The target was a chorismate mutase from Negativicutes, an enzyme of aromatic amino acid biosynthesis. Its binding site combined a partly hydrophobic helical face, neighbouring strands and loops, and the C-terminal tail.

Target sequence: MRGIRGAITVEKDTKDEIFQAVKLMVMGMCRTNKIDPSDIGAAIFSATPDLKSAFPAAGARFLKGFDAVPLFDTLEPEIENSLPRCIRALLLVDTDKPQSEIRHIYLGGAISLRPDLQVEE

Starting nanobody (VHH): DVQLVESGGGLVQAGGSLRLSCAASGFTSSDDVMYWGRQAPGKGREWVSGIVGDGDVTAYASSVKGRFTISRDNAKNTLYLQMNNLKPEDTALYYCARVDPDRRAVVYWGQGTQVTVSS

Co-folded model of the target and the binder:
């Protein structure tokens, strides 16, 4: 079992924007790591307190193959100067890849969480 | 080497249309997440629209949904953004981004193309 992390920001606290962001982030996590949804043991989401319009997990239900995937929502800790309007996910997956080869996904403003993952090229 | 070169920006009146292109090199196709982001002066980078694979998933920020269309041509290694019914609040530097499938989600950036929408 391996863990895949993802993060994405949204412009506004709306149901549609939360769902669109979750779809992009979760499918990016799966495709980048070549994970079939049937190999996902759990998908755990958090959202910052400024996102109140929808559960992030409900957005993942729109993805093909996610009907049987266990989804769970959590509250992101409220930390001074932390990134606002941020949705995070942790996928627990079955894969032959070692954890060191797993690709984590940071989109939009969430890229700032890992400045070491940015390359000017 | 990975390079991303945006083009198609310019000055346009409100209600007008533009089509942005992002020419990409050094990619392995289809498994990548690519997206358009934008940055207005003094603001952080925000995603606008993203696409996964050959179009398996497309997503849009609510401010552009219904007006913008993302697409990619993997044979040409090019990402597109069709922007219709442009508004002054769409004024920003638009850049494409790629998440590298071969390393720890390293993000590559283009230099960006300026879009200015006048009233």
């Amino acid at each position: 079992m391996r863990g895949i992390r993802g993060a994405i920001t949204v412009e506004k606290d709306t149901k549609d924007e939360i769902f669109q962001a979750v779809k992009l982030m979760v499918m990016g996590m799966c495709r980048t790591n070549k994970i079939d949804p049937s190999d996902i043991g759990a998908a755990i989401f958090s959202a910052t307190p400024d996102l109140k319009s929808a559960f992030p997990a409900a957005g993942a239900r729109f993805l093909k193959g996610f009907d049987a995937v266990p989804l769970f929502d959590t509250l992101e800790p409220e930390i001074e100067n932390s990134l606002p309007r941020c949705i995070r996910a942790l996928l627990l997956v079955d894969t032959d890849k070692p954890q060191s080869e797993i690709r984590h996904i940071y989109l939009g403003g969430a890229i700032s969480l890992r400045p070491d993952l940015q390359v000017e090229e | 080497d990975v390079q991303l070169v945006e083009s198609g920006g310019g000055l346009v009146q409100a209600g007008g249309s533009l089509r942005l292109s992002c020419a990409a090199s050094g990619f392995t196709s289809s498994d990548d997440v690519m997206y358009w982001g934008r940055q207005a002066p003094g603001k952080g980078r925000e995603w606008v629209s993203g696409i996964v694979g050959d179009g398996d998933v497309t997503a849009y920020a609510s401010s552009v949904k219904g007006r913008f269309t993302i697409s990619r041509d993997n044979a040409k290694n090019t990402l597109y953004l069709q922007m219709n019914n442009l508004k002054p609040e769409d004024t920003a530097l638009y850049y494409c981004a790629r998440v590298d499938p071969d390393r720890r989600a390293v993000v590559y950036w283009g230099q960006g193309t300026q879009v200015t929408v006048s009233s």

All structures were computed, so every effect on binding was a prediction rather than a measurement. Numbering runs sequentially along each chain, without an antibody scheme.

Initially, the binder's framework residue W47 lay against target I8, Q20, A21, L24 and G108. The CDR1 and CDR2 loops met the helix bearing target M27, G28 and R31, while CDR3 followed the tail. A script chose the swaps, and each design was compared with the parent sequence, meaning the best one so far.

## Design 1: S30D, R104E and V107I

In CDR1, S30D replaced a serine without steady target contact. In CDR3, R104E replaced an arginine hydrogen-bonded to the backbone of target S100, and V107I enlarged a valine that touched target I111 and paired backbones with L117 and V119. Predicted binding was weaker, and the starting sequence was kept. The model could not place this binder reliably, leaving the cause unresolved.

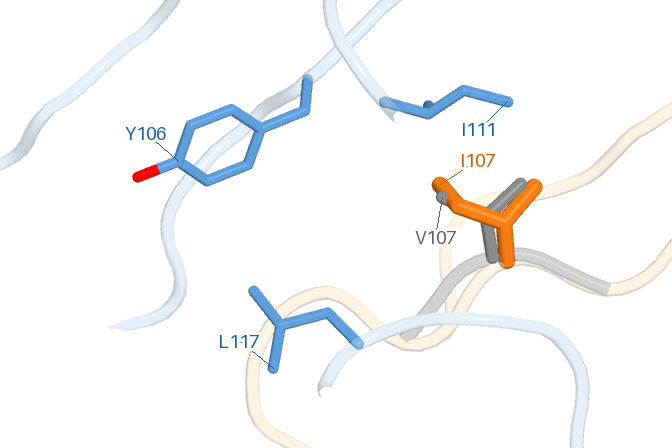
V107I is shown near target Y106, I111 and L117, with the old side chain gray, the new one orange and target residues blue. Throughout, dashed lines are the polar contacts of just the one model drawn; the text follows the consensus of the predictions, so the two can differ.

## Design 2: D102N

D102N neutralized a CDR3 aspartate that only grazed target R103. Predicted binding was essentially unchanged, and the swap was not adopted. Asparagine made the same marginal contact, suggesting that the negative charge had contributed little.

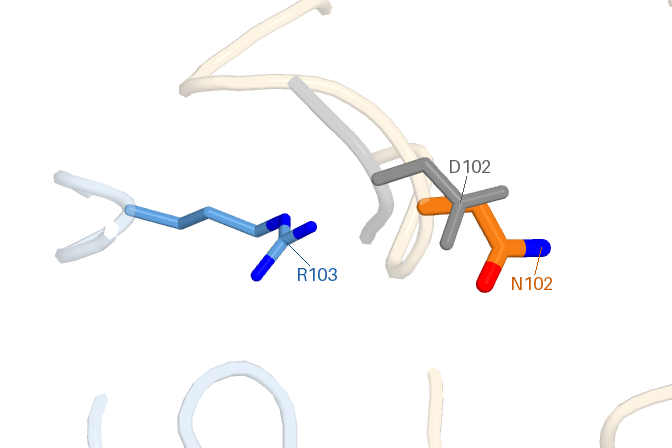
D102N is shown beside target R103.

## Design 3: Y35W, V107I and Y108N

Y35W enlarged the CDR1 ring resting on target L107. In CDR3, V107I altered the valine against target I111, and Y108N removed a ring from target V119. Predicted affinity fell sharply, so the parent sequence stood. No dependable pose emerged. V107I had now appeared in two losing designs, but never alone, so it could not be blamed.

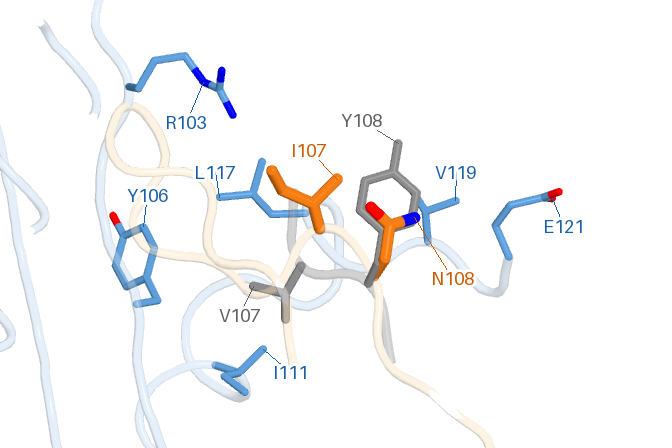
V107I and Y108N are laid onto the earlier pose, with target R103, Y106, I111, L117, V119 and E121.

## Design 4: R104G and V107T

R104G removed the CDR3 side chain that bonded to the backbone of target S100, while V107T put a hydroxyl in place of a methyl group on the valine touching target I111. This design came out far ahead in the prediction and became the parent sequence.

G104 only brushed target R103 and L117. T107 kept the backbone hydrogen bonds to target L117 and V119 and now leaned on Q118. Elsewhere, binder Y35 gained a hydrogen bond to the backbone of target G108, binder R45 formed a salt bridge with target E120, and binder A105 met target R103. Glycine may have let the loop settle, while threonine, which favors extended backbones, may have suited the partly polar tail. Neither swap was tested alone.

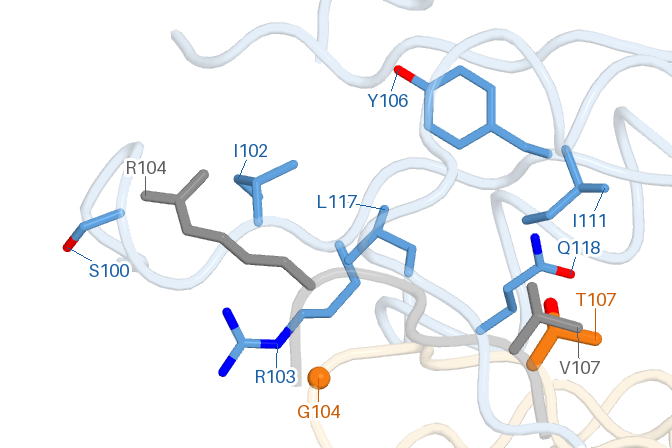
V107T and R104G are shown among target S100, R103, I111, L117 and Q118.

## Design 5: V33I

V33I added one carbon to a CDR1 side chain lying against target G28 and L107. Predicted affinity rose, and the swap was carried forward. Isoleucine kept both contacts and also reached target T32 and I105, although binder S62, V106 and T107 lost some packing. It probably filled the space between the target's helix and strand more completely.

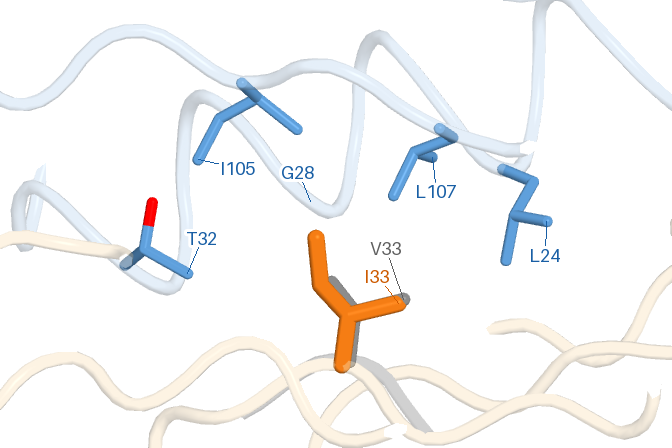
V33I is shown with target L24, G28, T32, I105 and L107.

## Design 6: P101E and T107F

Within CDR3, P101E replaced a proline that skimmed target T32, and T107F replaced the threonine paired with target L117 and V119. The swaps were predicted to destabilize the complex greatly and were dropped.

E101 made a backbone hydrogen bond to target R103. F107 lay against target I105, Y106 and L107 without the backbone pairing to the tail, and binder Y35 lost its bond to target G108. The bulky ring may have pulled CDR3 out of register, though the glutamate could also have contributed.

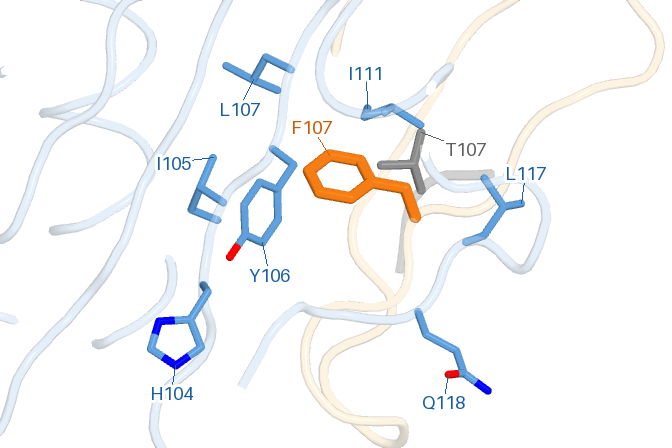
T107F is shown with target I105, Y106, L107, I111 and L117.

## Design 7: Y35S and V106Y

Y35S shortened the CDR1 tyrosine that touched target L107 and bonded to G108. V106Y enlarged a CDR3 valine against target L117 and Q118. Predicted binding was much weaker, and neither swap was kept.

S35 scarcely reached target S112, and binder Y106 met target E120 instead of the valine's partners. Binder W47 also lost its contacts with target I8, T9 and Q20, suggesting that the disturbance had spread to the framework.

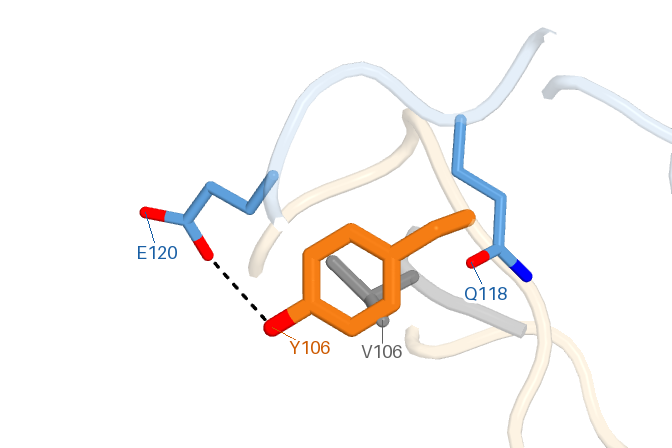
V106Y is shown near target Q118 and E120, with the old binder laid onto the new pose.

## Design 8: S30D, V52I and P101A

S30D replaced a CDR1 serine whose backbone by now bonded to target R31. V52I extended a CDR2 valine touching target M27, G28 and R31, and P101A replaced the CDR3 proline near target T32. Predicted binding improved, and all three entered the parent sequence.

I52 covered target L24, M27 and R31, and binder T107 regained target Q118. D30 had no steady contact, and A101 remained marginal. A better hydrophobic fit on the helix was a plausible explanation, but the contribution of I52 was not isolated.

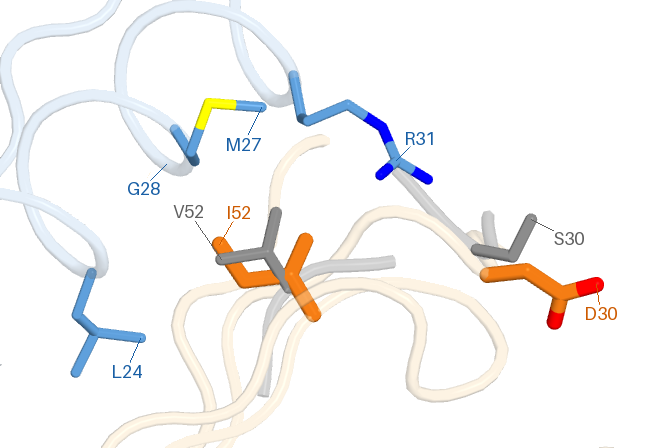
V52I and S30D are shown with target L24, M27, G28 and R31.

## Design 9: I33F, V57Q and A105L

I33F enlarged the CDR1 residue against target G28, I105 and L107. V57Q made a CDR2 contact with target M27 polar, and A105L enlarged the CDR3 alanine on target R103. The design came out far behind in the prediction and was discarded.

F33 spread over target L24, M27, G28 and R31, keeping L107 but losing I105. Q57 retained target M27 and bonded to the backbone of K64, while L105 hardly met target R103. Despite a new salt bridge from binder D102 to target K34, binder D31 lost its own, and Y35 lost target G108. The larger side chains may have displaced useful neighbours.

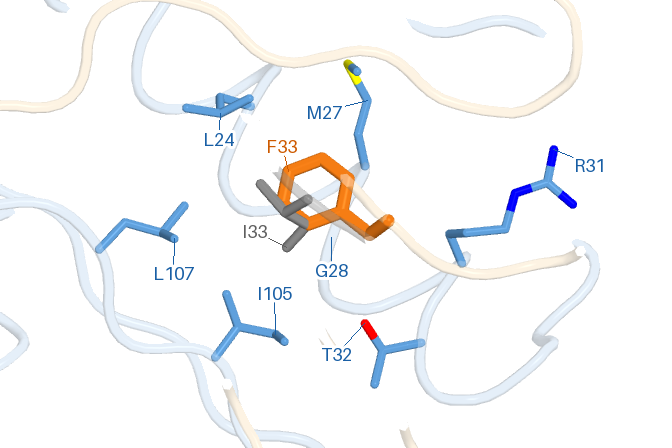
I33F is shown with target L24, M27, G28, R31, I105 and L107.

## Design 10: D31E, I52N and A101Q

D31E lengthened the CDR1 aspartate salt-bridged to target K34. I52N put an amide where CDR2 touched target L24, M27 and R31, and A101Q changed the CDR3 alanine near target T32. Predicted binding was greatly reduced, leaving the parent sequence in place. The pose was too uncertain to interpret, although a polar asparagine would be expected to suit that hydrophobic patch poorly.

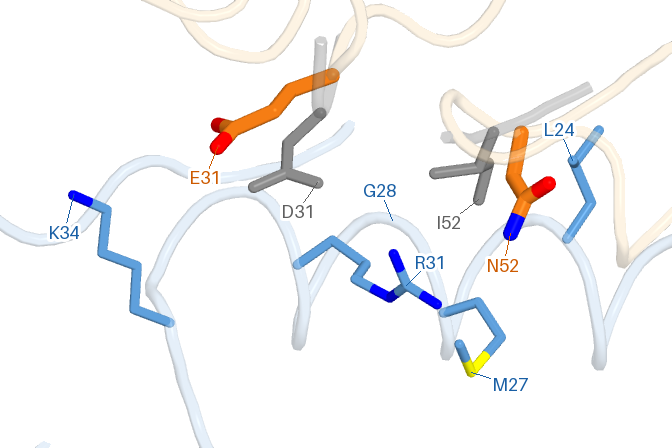
I52N and D31E are shown with target L24, M27, G28, R31 and K34.

## Design 11: I52V, A101P and V106I

I52V shortened the residue on target L24, M27 and R31, A101P restored the proline near target T32, and V106I extended the CDR3 valine on target L117 and Q118. Predicted affinity fell steeply, and the swaps were rejected.

V52 exchanged target L24 for G28, P101 pressed against target T32, and I106 added target V119. However, binder Y35 lost its packing against target G108, and hydrogen bonds to target K23 and E11 disappeared. These losses may have outweighed the gains, but no single swap could be held responsible.

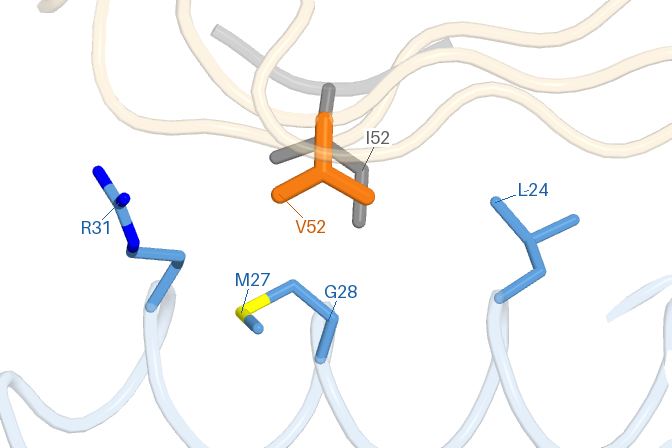
I52V is shown against target L24, M27, G28 and R31.

## Design 12: I52L and G53S

In CDR2, I52L moved the branch point of the side chain on target L24, M27 and R31, and G53S replaced a glycine grazing target R31. Predicted binding was weaker, so the parent sequence remained.

Leucine reached the same residues, and S53 had no steady contact. Binder D54 gained a salt bridge to target R31, while binder W47 lost target Q20. The contacts did not clearly explain the decline; side-chain shape or glycine's backbone freedom may have mattered.

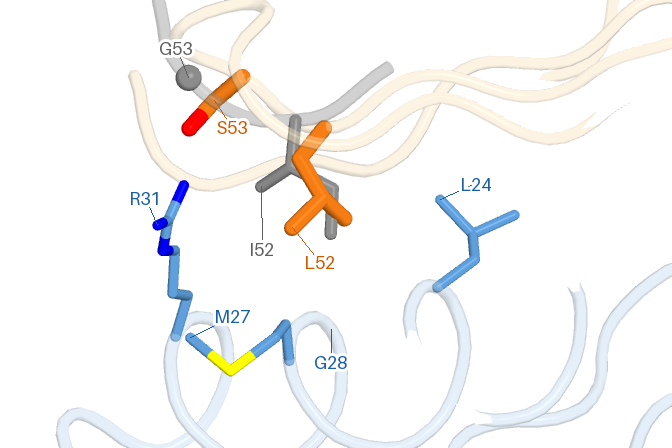
I52L and G53S are shown beside target L24, M27, G28 and R31.

## Design 13: Y35L and V57M

Y35L removed the CDR1 ring and hydroxyl engaging target L107 and G108, and V57M lengthened the CDR2 valine on target M27. The pair was predicted to destabilize the complex severely and was set aside.

M57 spanned target K23, L24 and M27, but L35 only brushed target L107. Binder I33 lost target I105 and L107, and the salt bridge to target E120 broke. As with serine earlier, the result suggested that tyrosine's reach and hydrogen bond helped seat the binder.

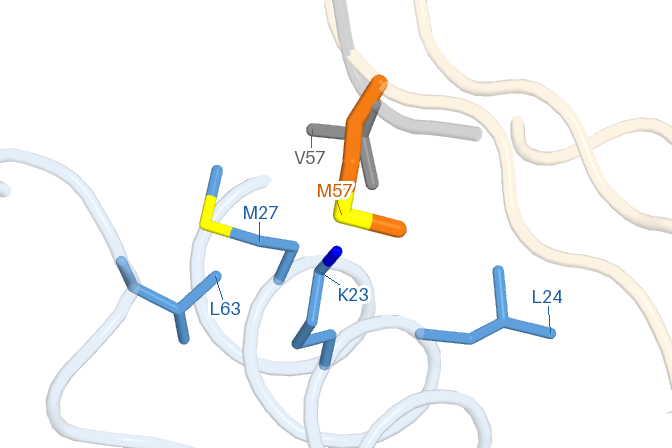
V57M is shown with target K23, L24, M27 and L63.

## Design 14: D32Y

D32Y replaced a CDR1 aspartate that had no steady target contact. Predicted affinity fell sharply, and aspartate was retained. Tyrosine made no steady contact either, but the pose shifted. Despite some new packing elsewhere, binder I33 lost target I105, and binder Y35 lost target L107 and its bond to G108. Position 32 probably acted indirectly, perhaps by shaping CDR1.

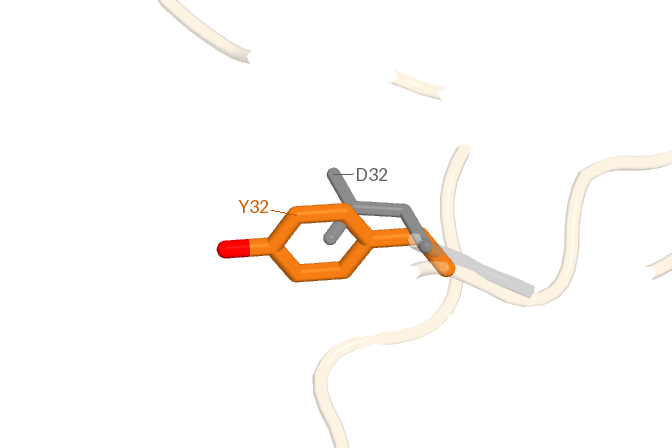
D32Y is shown with no target residue close enough to draw.

## Design 15: A101G and R103Y

In CDR3, A101G trimmed the alanine that skimmed target T32, and R103Y replaced an arginine lacking a steady partner. The design came out behind in the prediction and was not kept. G101 lightly touched target T32 and R103, while binder Y103 found no lasting contact. The contacts offered no explanation, though altered loop flexibility or charge was possible.

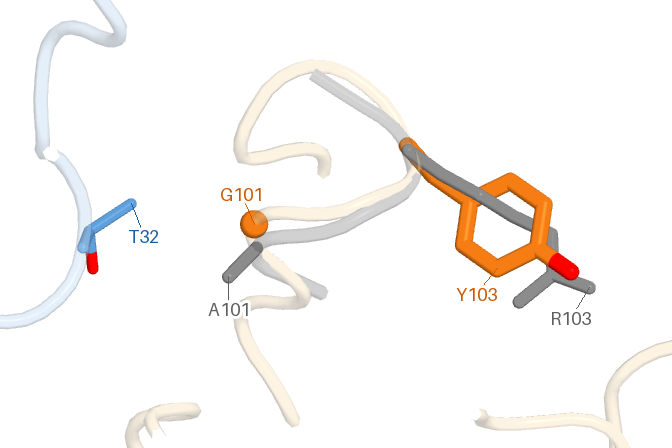
A101G and R103Y are shown near target T32.

## Design 16: D56Q and V57Y

In CDR2, D56Q neutralized the aspartate salt-bridged to target R31, and V57Y enlarged the valine on target M27. Predicted binding was reduced, and the parent sequence stood.

Q56 held target R31 through a hydrogen bond, and Y57 still touched only target M27. Losing the charge pair may have cost more than was recovered by a new salt bridge between binder E46 and target R85, although the tyrosine's effect could not be separated.

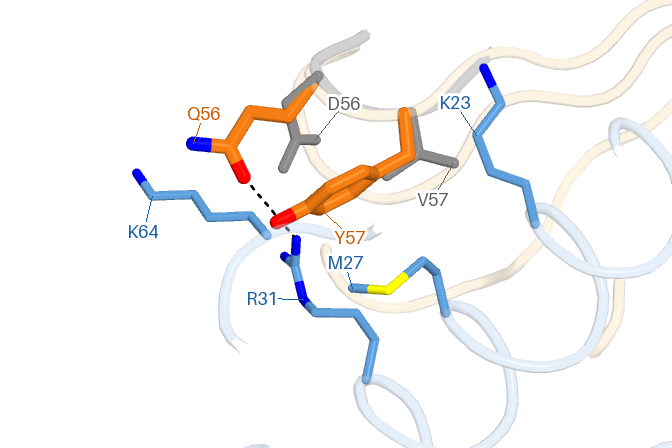
V57Y and D56Q are shown with target K23, M27, R31 and K64.

## The resulting nanobody

Design 8 was the best overall, with predicted binding far stronger than at the start and a confidently modelled interface. It carried S30D, V33I, V52I, P101A, R104G and V107T.

Final sequence: DVQLVESGGGLVQAGGSLRLSCAASGFTSDDDIMYWGRQAPGKGREWVSGIIGDGDVTAYASSVKGRFTISRDNAKNTLYLQMNNLKPEDTALYYCARVDADRGAVTYWGQGTQVTVSS

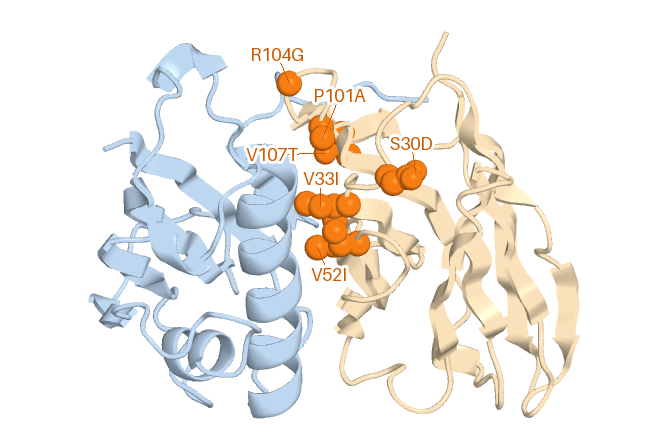
The whole final complex is shown with the target pale blue, the binder pale orange and side chains that differ from the start as orange spheres.

## What the predictions favored

On the target's helix and adjoining strand, the predictions favored medium-sized, branched hydrophobic residues, namely isoleucine at binder positions 33 and 52. Only V33I was shown to help on its own. Tyrosine at binder position 35 supplied both packing and a hydrogen bond at target L107 and G108, while binder W47, never varied, made broad framework contact.

Along the target's tail, the favored CDR3 combined glycine at 104, valine at 106 and threonine at 107, preserving backbone pairing with target L117 and V119. Around this core, binder D31, D56, R45 and K65 offered complementary charges to target K34, R31, E120 and D16, respectively.

The predictions argued against tyrosine at binder position 32 and, less directly because swaps came together, against replacing Y35, neutralizing D56, making position 52 polar, or placing aromatic rings at 33, 106 or 107. They favored modest adjustments of fit that left the established hydrogen bonds and salt bridges intact.